The starting design was a 63-residue minibinder with three helices, set against a ToxN/AbiQ family toxin from a Lachnospiraceae type III toxin-antitoxin system. Nothing was measured in an assay; all structures and binding effects were model predictions.

Target sequence: MEIIQGYAYHIKDTYFDYVQDKYLLQNKESGHYRPTLYCIKDELTNLYWMIPISSQYEKFSSIRHKILEKGKPCKGIILGEFDSQNAAFLIQNMFPVTENYIDHIHTKNGNPVPVKRELQRVIRKNVKSFLALNKKGVKVTFTDITRLEQLMLNQH

Starting design: DEDEDELIIRLYDKKSAAIRSSDASDEEKEKLIDELKNFVYYQFGFFDQKSGFGKEILKLYLR

A model of the two together, with the target as the first chain:
Amino acid sequence: MEIIQGYAYHIKDTYFDYVQDKYLLQNKESGHYRPTLYCIKDELTNLYWMIPISSQYEKFSSIRHKILEKGKPCKGIILGEFDSQNAAFLIQNMFPVTENYIDHIHTKNGNPVPVKRELQRVIRKNVKSFLALNKKGVKVTFTDITRLEQLMLNQH
Amino acid sequence: DEDEDELIIRLYDKKSAAIRSSDASDEEKEKLIDELKNFVYYQFGFFDQKSGFGKEILKLYLR
């Protein structure tokens, strides 16, 4: 399967059953499988870094405002558009997968739905910073991405 | 100007390496590293999940 950066994919339930991380968002939201953005591929580990997309725009906009009121940037919640709808991209819930856990590309009326290039650039920049910090022992995600990486790399 | 995030990460690298190579005890090194991590957390909008505000944010995320 060709995995195209900047597009969203649906992840197999078996991934969530295997890794058991309580900070991974549920794979279904209101009866529909959650799309996740394929943000970047780590060429050293051959892992695909996925960013969950939430339709709960007002909820995450509110959370973002609480953070900004403290006088701090909010690099973990990116507000934008996906599939012609308001959406939140939740970088602090990101997770790595091997290709076998990617089920299929998200489509609308049979057409793959890309994330706008400007929005991809912002998301990718922040994801790279969070990954770099995590490698240095600075934990900036809710998901335990070090453990999740280990599980993906140590698959049989 | 260059990417501020990259500058902060590079600063973390330089300062953490200096702390680890210093004459400080292992306990003092750990304390200094934790303080440095907290500085970096604030620059990226992350919160200590054990703090009252961090717990509030996490609960809101999961609802």
């Amino acid at each position: 399967m060709e995995i195209i950066q900047g597009y969203a994919y649906h992840i197999k339930d078996t991934y969530f059953d295997y890794v058991q991380d309580k900070y991974l968002l549920q794979n279904k939201e209101s009866g529909h499988y959650r799309p996740t953005l394929y943000c970047i591929k780590d060429e050293l580990t051959n892992l695909y870094w996925m960013i969950p997309i939430s339709s709960q725009y007002e909820k995450f906009s509110s959370i973002r405002h609480k953070i900004l009121e403290k006088g701090k940037p909010c690099k973990g919640i990116i507000l934008g558009e996906f599939d012609s709808q308001n959406a939140a991209f939740l970088i602090q819930n990101m997770f790595p997968v091997t290709e076998n856990y990617i089920d299929h590309i998200h489509t609308k009326n049979g057409n793959p739905v890309p994330v706008k290039r400007e929005l991809q650039r912002v998301i990718r920049k922040n994801v790279k910073s969070f990954l770099a910090l995590n490698k240095k022992g600075v934990k900036v995600t809710f998901t335990d991405i070090t453990r999740l990486e280990q599980l993906m790399l140590n698959q049989h | 100007d260059e990417d501020e995030d990259e500058l902060i990460i590079r600063l973390y690298d330089k300062k953490s390496a200096a702390i680890r190579s210093s004459d400080a005890s292992d306990e003092e090194k750990e304390k200094l590293i934790d303080e440095l991590k907290n500085f970096v957390y604030y620059q990226f909008g992350f919160f200590d999940q054990k703090s009252g505000f961090g717990k509030e944010i996490l609960k809101l995320y999961l609802r």

The binder's first two helices lay against target L133, K136 and V138, while its D3, D5 and D13 formed salt bridges with target lysines. The loop after helix 2 reached target Q92, V140 and F142. Helix 3 ran along the target helix bearing I63 and I67, with binder Y61 among hydrophobic side chains.

The first design combined Q43K in helix 2 with L62F in helix 3, and under these edits predicted binding was better. Binder position 43 only grazed target P73 and K75, before and after. L62 had rested on target Y23 alone, whereas the phenylalanine also reached L25 and F142, and binder Y61 gained a hydrogen bond to target N93. Wider coverage of this hydrophobic patch may have helped, though neither edit was tested alone. Both were carried forward.

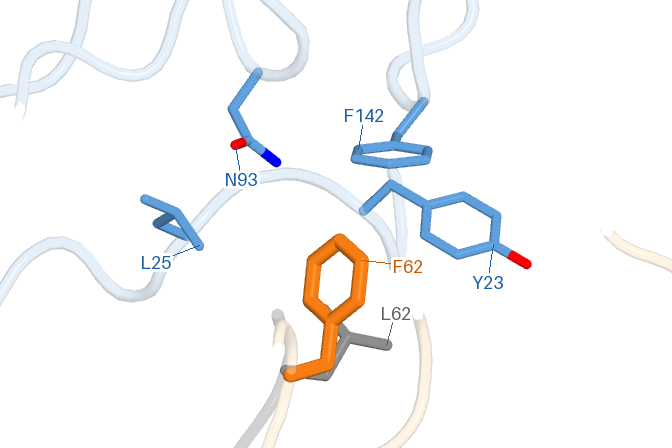
Binder edit L62F, with the old side chain in gray, the new one in orange, and target Y23, L25, N93 and F142 in blue. Each close-up shows one of several predicted models, with close polar atoms joined by dashes; the text counts only contacts that most of the models share.

The Y12E variant, in helix 1, looked in the model like a worse binder than the best design so far. The tyrosine had lain against target K136 and V138. Glutamate traded that packing for a salt bridge to K136, and binder K37 lost its hydrogen bond to the backbone of target G137. An extra charge pair apparently could not replace the ring's broad surface, so Y12 stayed.

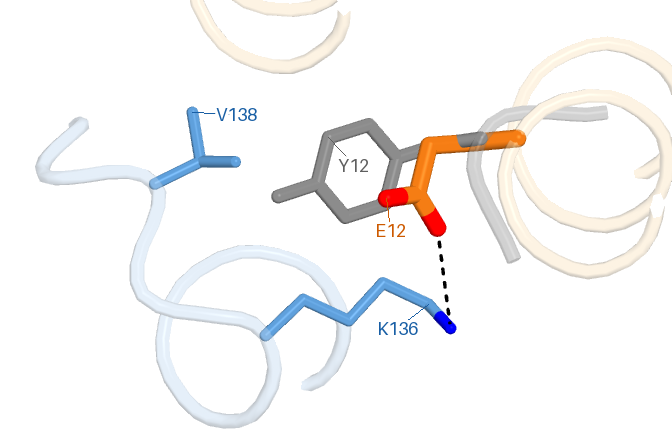
Binder edit Y12E beside target K136 and V138.

With F44W in helix 2 and F62V, the computed verdict was that binding worsened. Tryptophan kept the contacts with target K75 and L133 and added S129. The short valine left the target's Y23, L25 and F142 patch and merely brushed K59. Either the added bulk or the lost packing could have been responsible, and both edits were dropped.

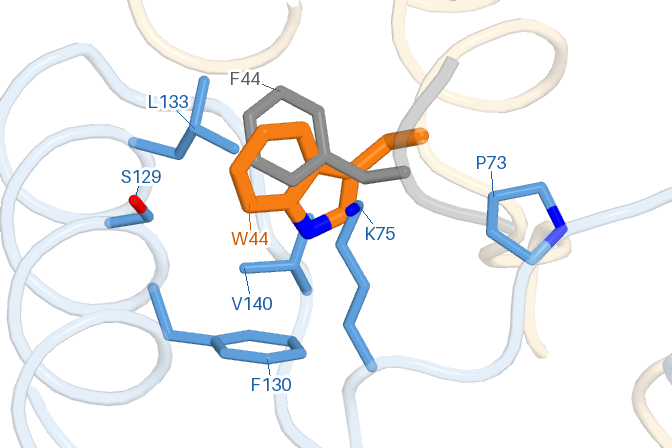
Binder edit F44W among target K75, S129, F130 and L133.

Per the model, K43F with F62Q probably did not alter affinity. Position 43 again made only glancing contact, and glutamine gave up the ring's packing on target Y23, L25 and F142, while binder I57 picked up target I67. Unless something compensated, the ring at 62 mattered less than its contacts suggested. Neither edit was kept.

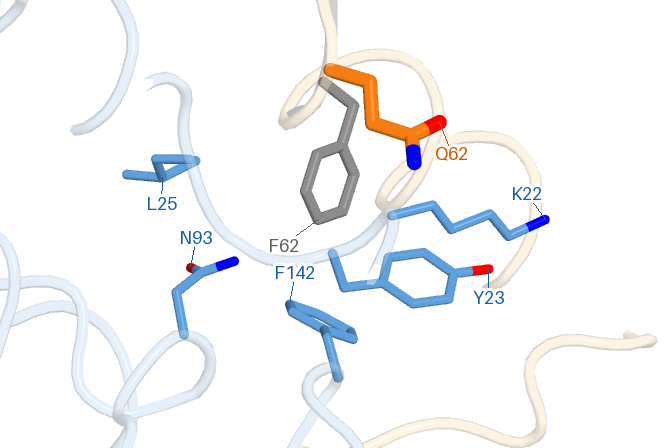
Binder edit F62Q near target K22, Y23, L25 and F142.

F53E, in helix 3, was predicted to preserve affinity. Phenylalanine had leaned on target I67 and K70. Glutamate stayed against K70 and formed salt bridges with K70 and K72, but left I67, and binder I57 came away from target I63. Charge pairing seemed to offset the lost hydrophobic contact, and the best design so far was unchanged.

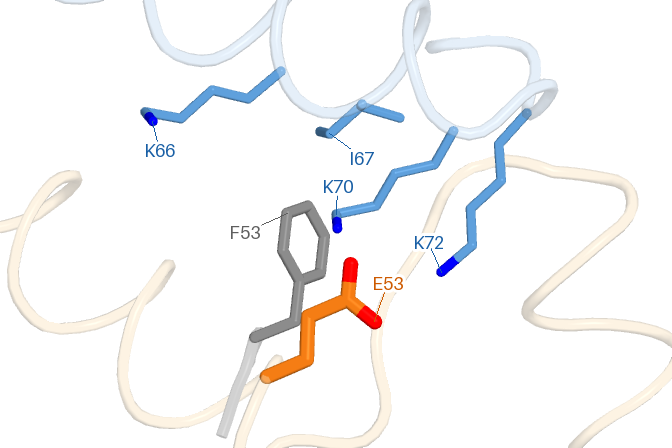
Binder edit F53E with target I67, K70 and K72.

Under F46L, in the loop after helix 2, modelled binding was better. Both side chains touched target Q92, F130 and V140, so the contacts alone did not explain the gain. The smaller leucine may have fitted that space more comfortably. It was carried forward.

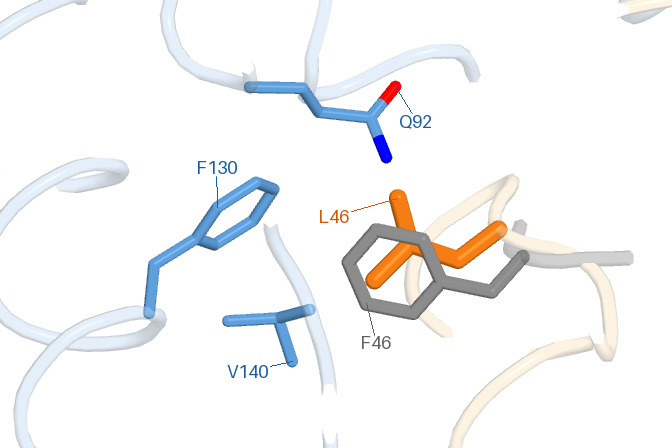
Binder edit F46L against target Q92, F130 and V140.

The design pairing F47D in that loop with L58Y in helix 3 looked like a far worse binder in the prediction. F47 had been at the fringe of target I67 and K72, and L58 had rested on target F142. The edited binder could not be placed reliably, leaving no new contacts to interpret. A charge near hydrophobic surface or an oversized ring at 58 might each have disturbed the fit. Both edits were discarded.

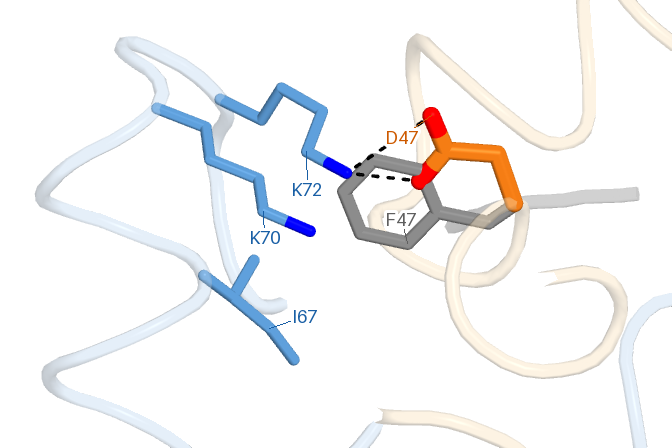
The site of binder edit F47D, with target I67, K70 and K72.

For L58I, the predicted verdict was improved binding. Isoleucine met target F142 just as leucine had. Elsewhere, binder Y42 gained a hydrogen bond to the backbone of target G71, while binder Y41 and Y61 lost theirs to target K139 and N93. These shifts gave no clear explanation, although different branching could have seated helix 3 better. I58 was kept.

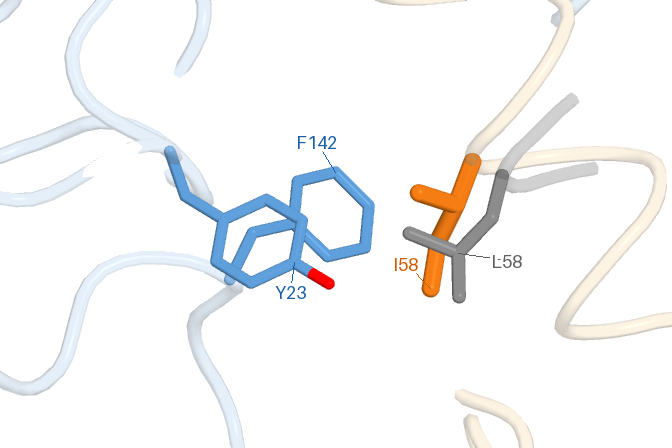
Binder edit L58I near target Y23 and F142.

According to the model, Y42S in helix 2 together with F53E probably boosted affinity. Serine gave up the tyrosine's hydrogen bond to target G71 and its packing on K72. E53 formed a salt bridge with target K70 and left I67, which binder F47 now covered, and binder Y41 regained its bond to the target K139 backbone. F53E alone had been neutral in an earlier background, so the gain may have come from Y42S or from the combination. Both were carried forward.

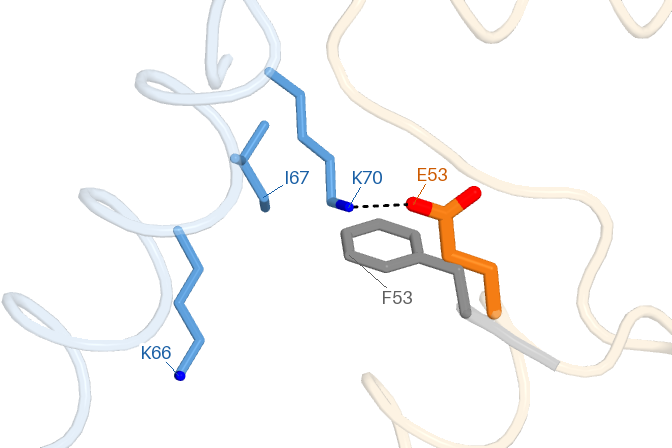
Binder edit F53E alongside target K66, I67 and K70.

D5Y, in helix 1, was computed to lower affinity. Aspartate had formed salt bridges with target K75 and K125, whereas the neutral tyrosine only lay against K75. This pair of lysines appeared to need a negative charge more than a large surface, and D5 stayed.

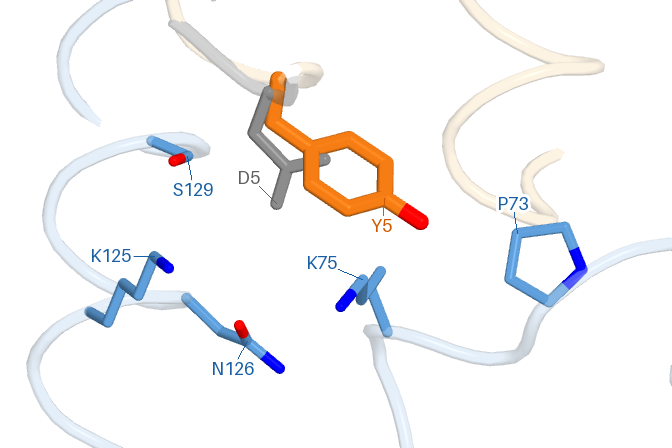
Binder edit D5Y with target K75, K125 and S129.

Under R63A, at the binder's C-terminus, predicted binding was unaffected. Arginine's packing on target K59 disappeared, but the hydrogen bond to K59 survived because it came from the binder's backbone. The side chain therefore seemed dispensable, though the edit was not adopted.

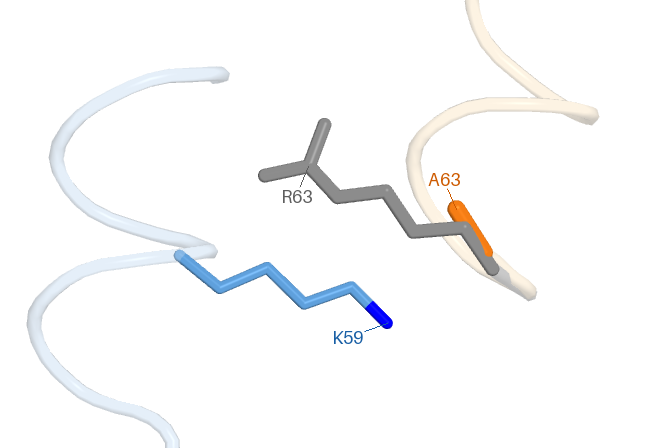
Binder edit R63A next to target K59.

The L46F variant, which restored the starting residue, looked in the model like a far worse binder than the best design so far. The ring kept target Q92 and V140 but lost F130, touching K139 and F142 instead. Binder Y41 lost its hydrogen bond to target K139, and binder Q49 its packing there. The ring was plausibly too bulky to sit where leucine did without unsettling its neighbours. L46 stayed.

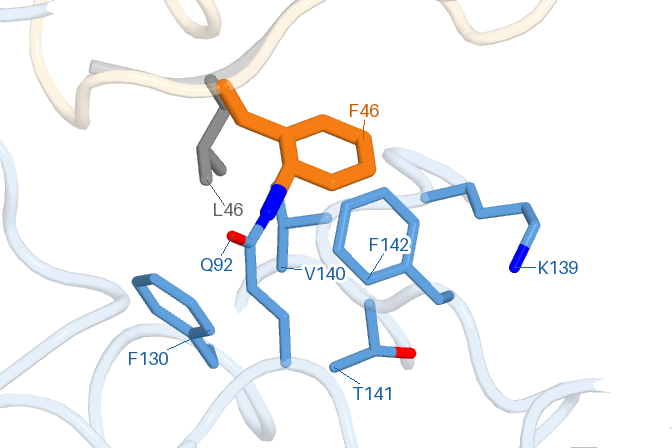
Binder edit L46F among target Q92, F130, K139, V140 and F142.

For F47Y with Y61Q, the computed verdict was that binding worsened greatly. Tyrosine at 47 kept target I67 but lost K70. Y61 had nestled against target F60, I63, I77 and F142 and hydrogen-bonded to Q92. Glutamine added a bond to N93 but lost I63 and I77. Polar contacts may have been a poor substitute for the ring, although the new hydroxyl at 47 could also have cost something. Neither edit was kept.

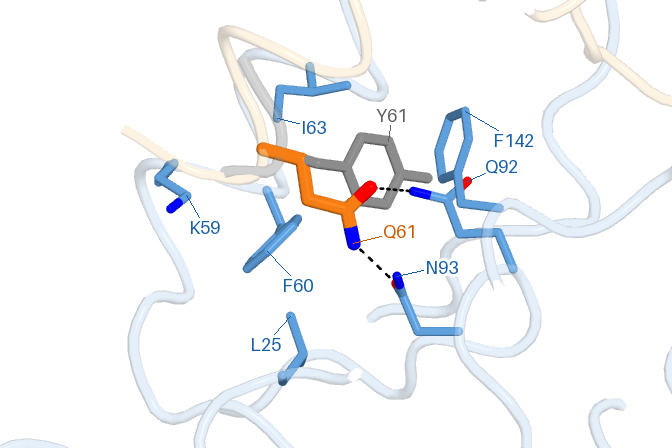
Binder edit Y61Q with target F60, I63, Q92, N93 and F142.

Per the model, L46T probably left affinity unchanged. Threonine lost target Q92 but still reached F130 and V140, and binder F44 and Y41, respectively, gained packing on those two residues. This fitted the idea that the site preferred a compact side chain and could accept some polarity. Leucine was retained.

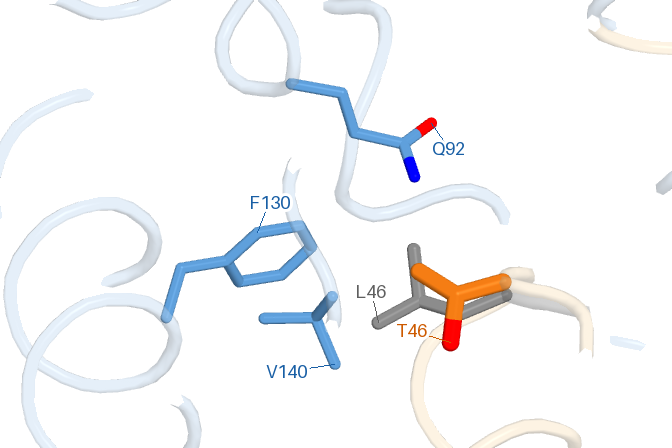
Binder edit L46T against target Q92, F130 and V140.

I9F, in helix 1, was predicted to preserve affinity. Phenylalanine met the same target residues as isoleucine: S129, A132, L133 and K136. This helix face seemed to have room for a larger hydrophobic group without rewarding it, and I9 stayed.

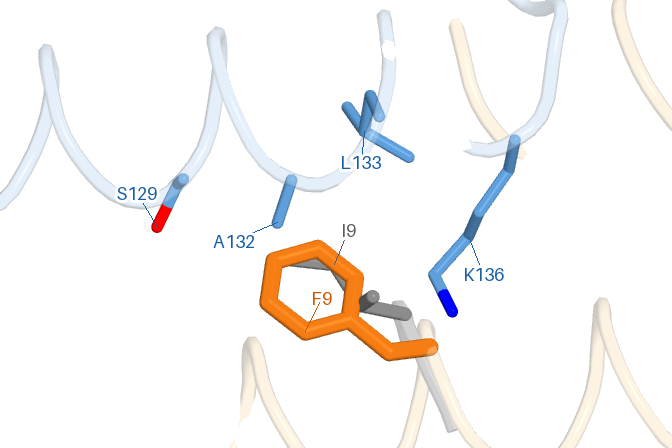
Binder edit I9F along target S129, A132, L133 and K136.

Under Q49M in the loop plus Y61Q, modelled binding was worse. Methionine kept target K139 and F142 and added Y23, but lost the hydrogen bond to the T141 backbone. Glutamine at 61 lost target I77 and the bond to Q92. Both designs containing Y61Q had thus lost I77 and fared worse, which suggested a role for the tyrosine without isolating it. Both edits were dropped.

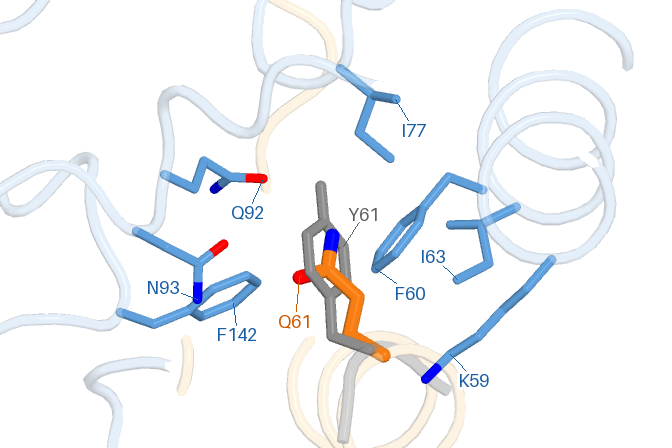
Binder edit Y61Q among target F60, I63, I77, Q92 and F142.

The best design overall carried Y42S, Q43K, F46L, F53E, L58I and L62F. It was predicted to bind far better than the starting design, and its interface was modelled with confidence.

Final design: DEDEDELIIRLYDKKSAAIRSSDASDEEKEKLIDELKNFVYSKFGLFDQKSGEGKEIIKLYFR

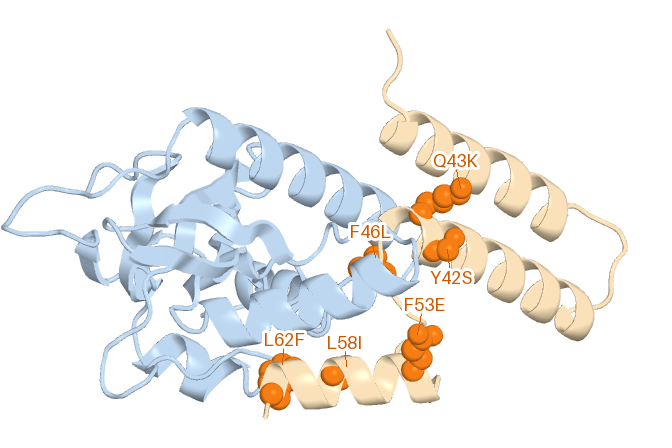
The whole final complex, with the target in pale blue, the binder in pale orange, and side chains that differ from the start as orange spheres.

For this target, the predictions favored well-fitted hydrophobic side chains bordered by acids facing lysines. In binder helix 1, that meant aspartate at 5 for target K75 and K125, a hydrophobic residue at 9, and tyrosine at 12 over target K136 and V138. In the binder loop, it meant a compact leucine or threonine at 46 against target F130 and V140. In helix 3, isoleucine at 58 suited target F142, and position 53 accepted either a ring or an acid.

Paired edits gave weaker support for binder S42, for F47 on target I67, for Q49 bonding to the target backbone, and for Y61 spanning target F60, I63, I77 and F142. Evidence for a ring at binder position 62 was mixed, and the side chain at 63 mattered little. The predictions argued against phenylalanine at 46, exchanging the acid at 5 for a ring, or exchanging the ring at 12 for an acid. They also disfavored F47D with L58Y, F44W with F62V, and both combinations that removed Y61.